The edge of a β-sheet is an awkward surface to bind: its backbone offers hydrogen bonds that water can also supply, and the side chains around it mix greasy patches with charges. That was the problem facing an 82-residue minibinder at this site on a PLAT domain-containing protein.

Target sequence: MGLIYKNQSSLTLKVLTYTELSGADTCILKYRKPDGTEDRFPLTIEDELEGILRYNVQNGDLDESGWWSFWANITFIDGRTSAGDPERVFINEEGEK

Starting binder: NEESEEEIAERVRRIRERYRRRKAAHQRIIEEAENAGSSSIVLVLPIGPGLDAENVEEMLRHPENYSPEELRALDESMGPVQ

All structures and binding effects described here came from calculation, not experiment. In the starting model, the binder's strand paired with the target's backbone from T12 to L16, the following loop lay against the target's sheet, and the first helix faced target Y18, E20 and E50. A script chose the swaps, and each variant was built on and compared with the best design so far, called the template.

The first variant combined R18Q and L45F. Binder R18 had formed a salt bridge with target E20, while L45 lay against target V15, F70, W71 and E87 and bonded to the L16 backbone. Predicted affinity decreased, and no reliable pose emerged. Either the lost charge or the bulkier ring could have been responsible.

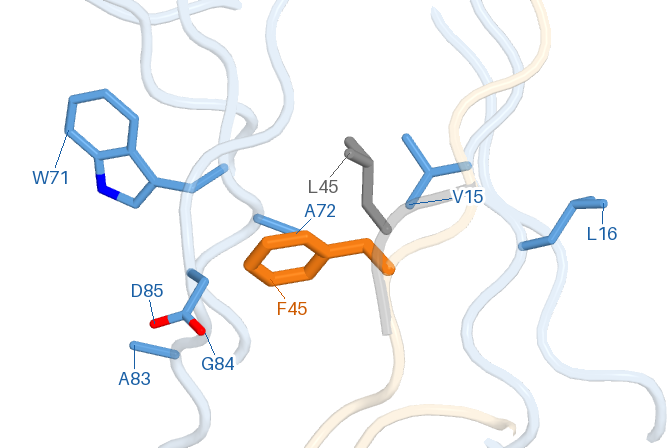
L45F near target V15, L16, W71 and A72, with the old side chain gray, the new one orange and target residues blue. Dashes in these pictures mark polar contacts in a single prediction; some don't hold up in repeat predictions, and the text doesn't count them.

I47F replaced a loop residue that had bonded to the target's T17 backbone and nestled among T17, T19, A72, I74, S82 and A83. Predicted affinity held steady. The phenylalanine touched target Y18 instead, suggesting that the ring fitted the hollow poorly but found compensation outside it.

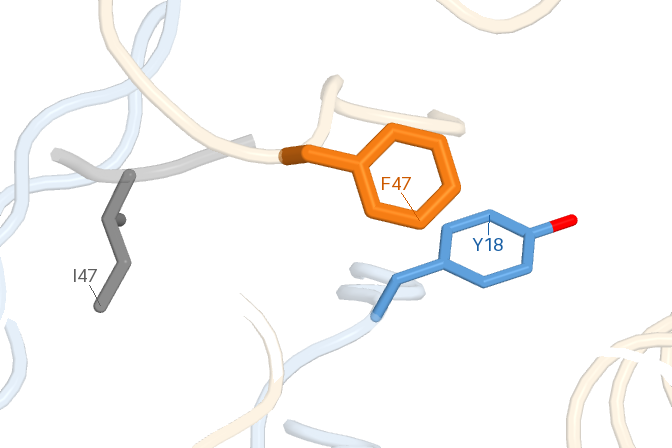
I47F beside target Y18, with the old binder overlaid on the new pose.

R22K and A25W altered the first helix. Binder R22 had bonded to the target's Y18 backbone, touched Y18 and T19, and formed a salt bridge with E50, against which binder A25 also rested. The pair was predicted to diminish binding, and the complex could not be modelled confidently. Lysine keeps the charge but offers fewer hydrogen bonds, while tryptophan may have crowded the helix.

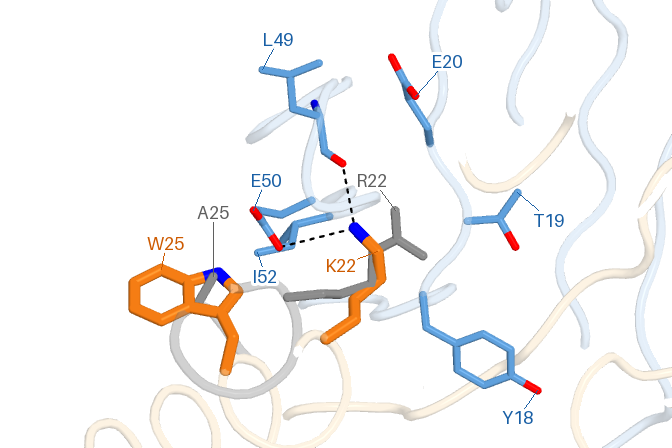
R22K and A25W near target Y18, T19 and E50.

S40A removed a hydroxyl from a strand residue that only grazed target L11, T12 and K14. Predicted binding was essentially unchanged. Alanine still brushed L11 and T12, so the hydroxyl probably contributed little.

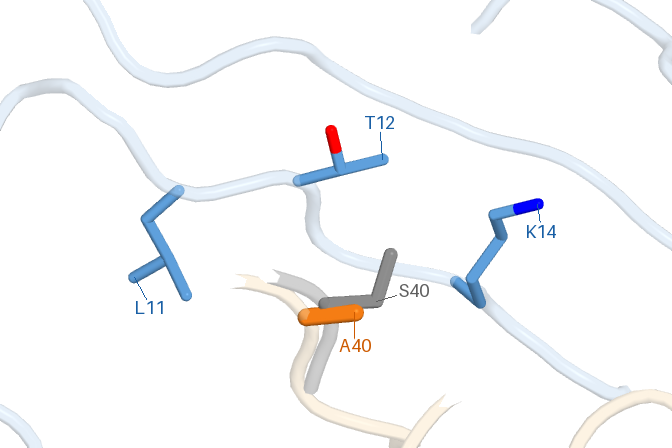
S40A beside target L11, T12 and K14.

L45H came with M78Y, changing the leucine beside target V15 and W71 and a third-helix methionine whose backbone bonded to target E20. Predicted affinity decreased, with no dependable pose to inspect. A ring at binder position 45 was again a suspect, but again it had not been tested alone.

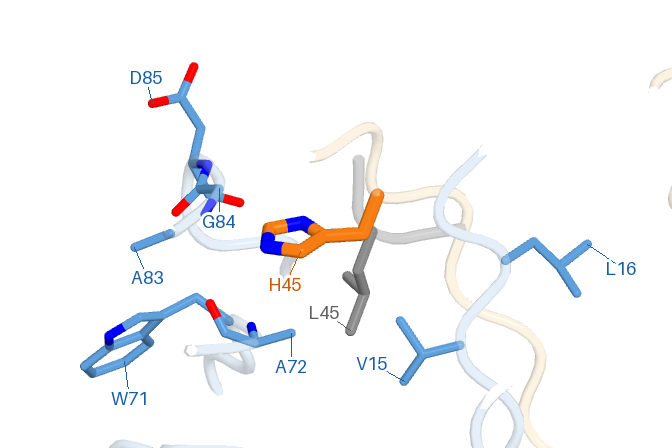
L45H near target V15, W71 and A72.

I41V and L45E changed that same leucine and a strand isoleucine that touched target M1, G2, I4 and L11 and paired with the T12 and K14 backbones. Predicted affinity stayed about level. Valine kept the pairing and traded target G2 for L13. Glutamate lay along target V15, T17 and A72 and bonded to the A72 backbone, perhaps offsetting the lost aromatic contacts.

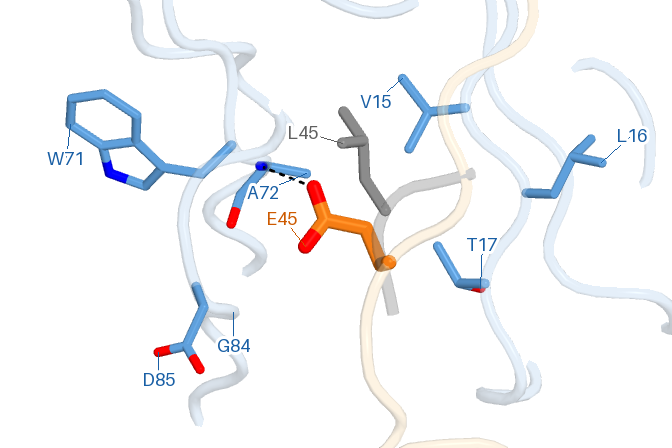
L45E among target V15, T17 and A72.

Another variant joined L45E, in the patch by target V15, to Q82S, at the binder's end, where glutamine had hydrogen-bonded to target S22. Little change in binding was predicted. Glutamate now bonded to the target's D85 backbone but approached the like-charged E87, effects that may have cancelled. The new serine made a backbone-mediated bond with target R80.

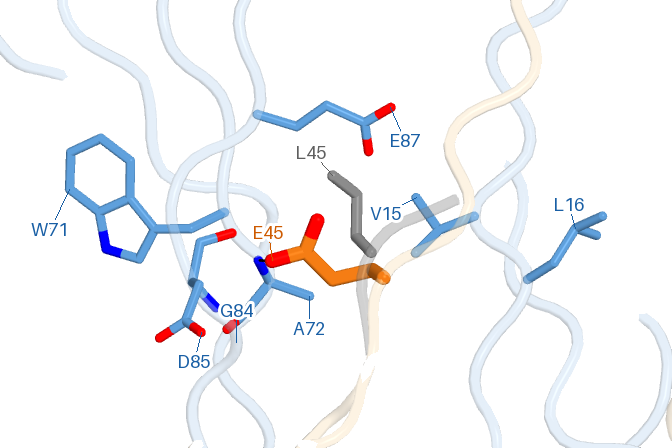
L45E with target V15, A72, D85 and E87.

R22I and A25Y revisited the binder arginine that reached target Y18 and E50, and the alanine against E50. Together they were predicted to diminish binding, and the pose became uncertain. Isoleucine cannot make arginine's polar contacts, but the large tyrosine was an equally plausible cause.

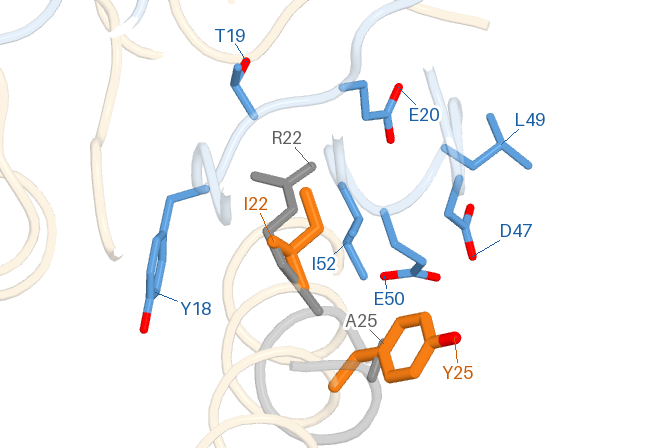
R22I and A25Y near target Y18, T19 and E50.

S39W and S40Q enlarged the residues at the start of the binder's strand, where S39 bonded to the target's T12 backbone and S40 made only glancing contact. Predicted affinity barely moved. Tryptophan reached target S10 and glutamine reached K14, but binder I47 and G48 lost backbone bonds, possibly cancelling any benefit.

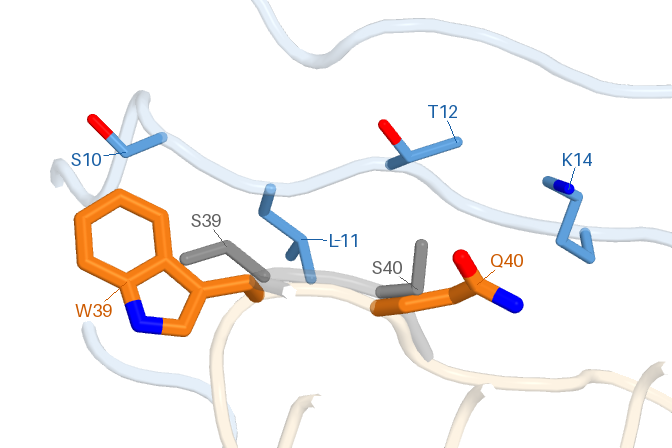
S39W and S40Q beside target S10, T12 and K14.

I29V accompanied I41D. Binder I29, in the first helix, had touched target K14 and I52, and I41 had covered the patch around target I4 and L11. Binding was predicted to remain similar. The pose shifted, with valine meeting target L16 and aspartate keeping only the T12 backbone bond. The strand pairing frayed, though new contacts from binder Y19 and R22 may have compensated.

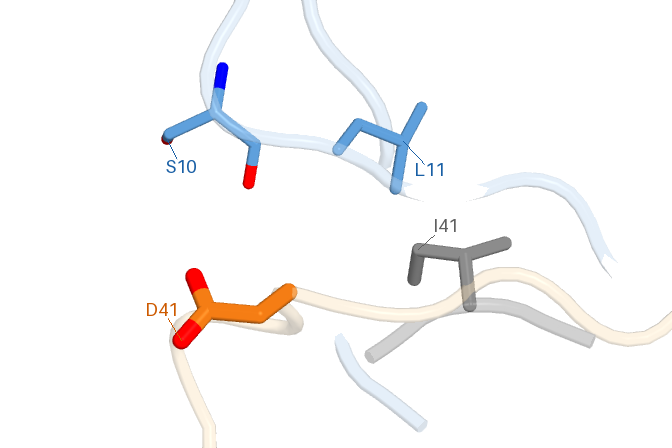
I41D near target S10 and L11, with the old binder overlaid on the new pose.

R22Q and S39Y replaced the binder arginine paired with target E50 and the serine bonded to target T12. Predicted affinity decreased, and the binder could not be placed with confidence. Since position 39 had accepted tryptophan, losing arginine seemed the likelier cause, although it was not isolated.

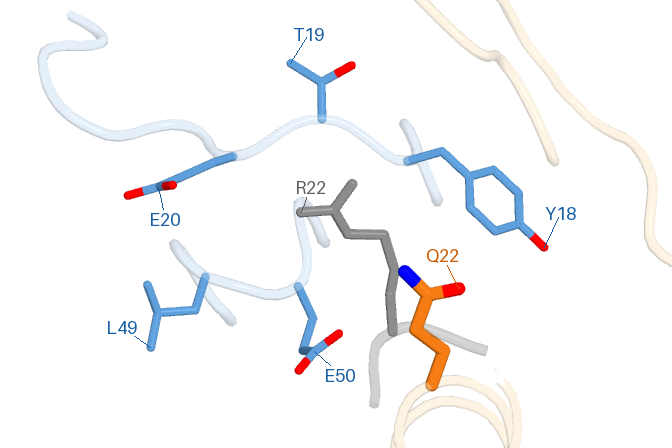
R22Q near target Y18, T19 and E50.

A25V and L43N changed the alanine against target E50 and a strand leucine that touched target F70 and paired with the K14 and L16 backbones. Predicted affinity was much the same. In a shifted pose, valine still met E50, while asparagine gave up the pairing for a backbone-mediated bond with target E87. The shift may have offset those losses.

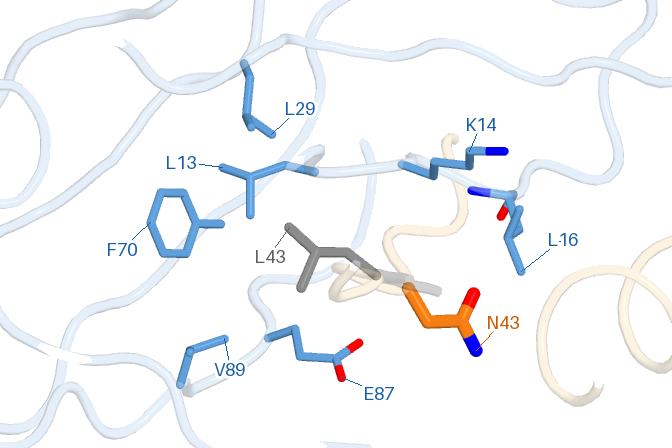
L43N among target K14, L16, F70 and E87.

P46L and L51Y lay in the binder's loop, where P46 skimmed target L16, T17, G84 and D85, and L51 had no consistent contact. They had no clear effect on predicted binding. Neither new side chain gained a firm hold, so the added bulk apparently bought little.

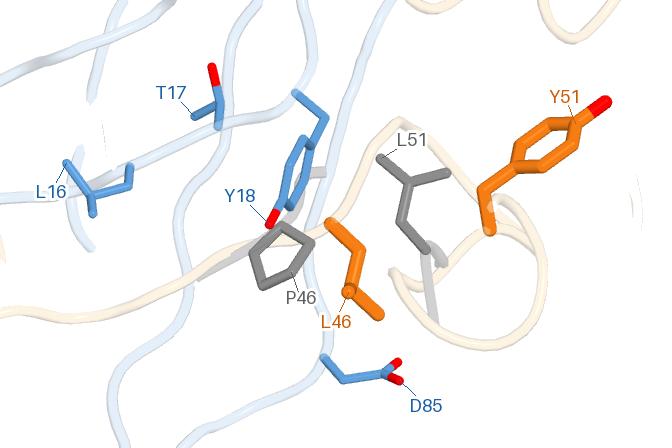
P46L and L51Y with target L16, T17, Y18 and D85.

S39G removed the side chain from the loop residue whose backbone bonded to target T12. This swap was predicted to boost binding, and the variant became the template. Glycine made the same bond, so the contacts did not explain the gain. Its backbone freedom may have eased entry into the strand.

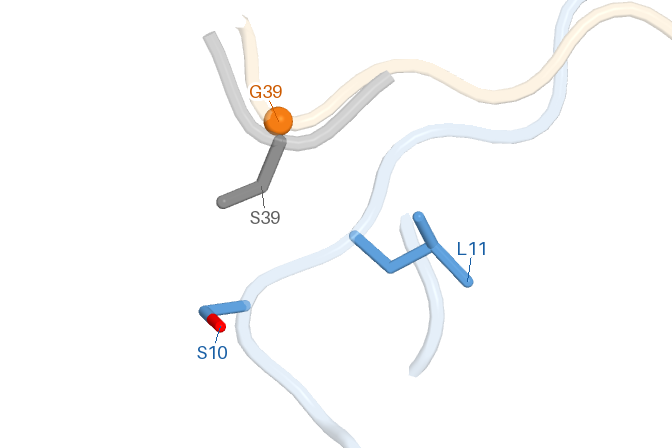
S39G near target S10 and L11.

On that template came I47V and A53P. Binder I47 sat among target T17, T19, A72, I74, S82 and A83, while A53, in the second helix, had no lasting contact. Predicted affinity increased, and both swaps were carried forward. Valine kept the hollow apart from T19 and restored a T17 backbone bond that the template had lacked. Proline and binder Y19 now met target Y18. A snugger fit or the extra cover on that ring could each have helped.

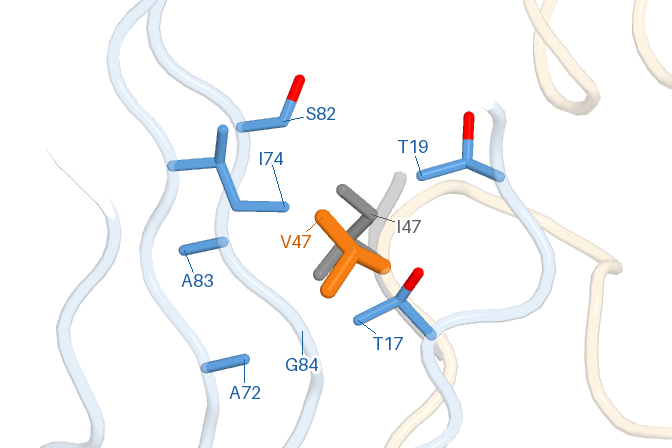
I47V among target T17, A72, I74, S82 and A83.

S40N and P46F changed two lightly engaged binder residues, the serine near target T12 and the proline near L16 and D85. They were predicted to diminish binding sharply. Neither newcomer made firm contact, binder V47 lost its T17 bond, and binder I41 and L43 lost contact with target G2 and V15, respectively. The strand and loop may have been unseated, though the earlier tolerance of leucine at 46 argued against blaming the loss of proline alone.

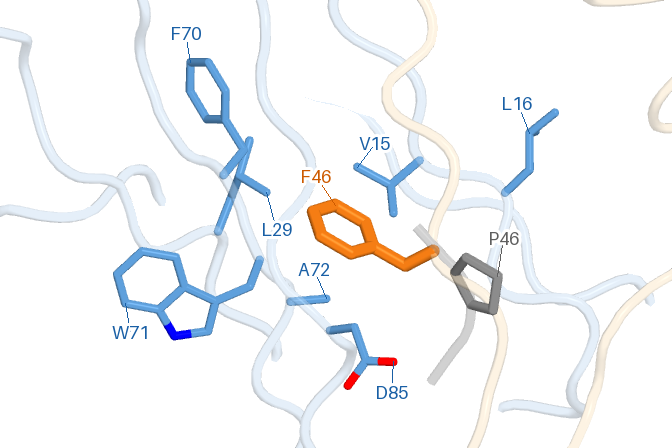
P46F with target V15, L16, W71 and D85.

L45V shortened the binder leucine that spanned target V15, F70, W71 and E87. Predicted affinity decreased. Valine kept V15, W71 and the L16 backbone bond, but lost F70 and E87, and it touched A72 as binder V47 left it. Since the unbranched glutamate had been tolerated, valine's short reach and branching near the backbone may have been the problem.

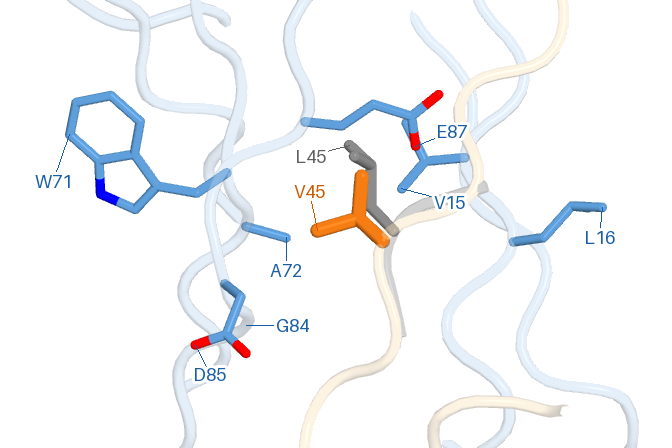
L45V among target V15, W71, A72 and E87.

I29V and V42A trimmed the helix residue touching target K14 and I52 and the strand residue resting on target L16. The pair was predicted to boost binding and was kept. Binder V29 now touched K14 and L16, A42 only grazed the target, and binder S40 settled against target T12. Smaller side chains may have let helix and strand share this surface more comfortably, but neither swap was tested alone.

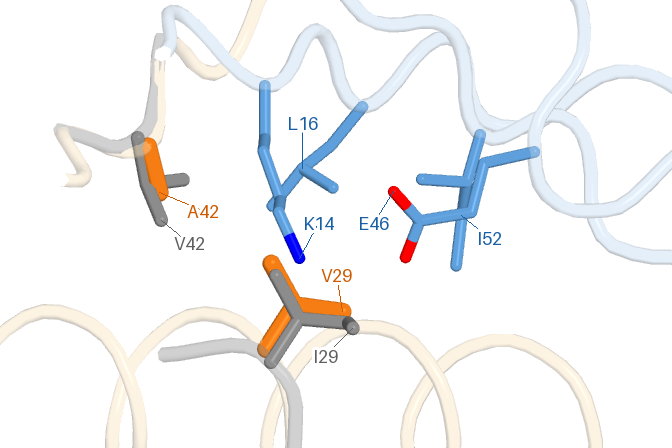
I29V and V42A near target K14, L16 and I52.

The best design carried I29V, S39G, V42A, I47V and A53P. Its predicted affinity was greatly increased over the start, and its interface was modelled with confidence.

Final binder: NEESEEEIAERVRRIRERYRRRKAAHQRVIEEAENAGSGSIALVLPVGPGLDPENVEEMLRHPENYSPEELRALDESMGPVQ

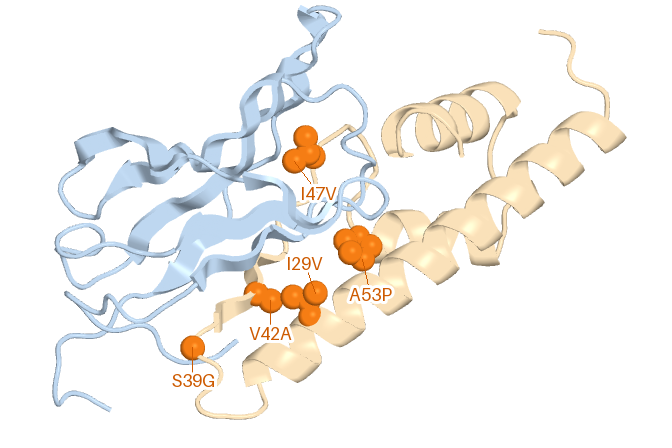
The final complex, with the target pale blue, the binder pale orange and the changed side chains as orange spheres.

For this target, the predictions favored backbone pairing from binder positions 39, 41, 43, 45 and 47 along target T12 to T17, with modest side chains around it. That meant glycine at 39, leucine rather than valine at 45, and valine in the hollow at 47, together with proline at 53 against target Y18. Valine at 29 and alanine at 42 were favored as a pair. The best design also kept aliphatic residues at 41 and 43, although polar ones were tolerated in shifted poses, and its arginines at 18, 21 and 22 met target E20 and E50.

The predictions disfavored replacing binder R22, placing rings at 25 or 45, and above all combining asparagine at 40 with phenylalanine at 46. All of those warnings came from paired swaps, so none could be pinned on a single residue.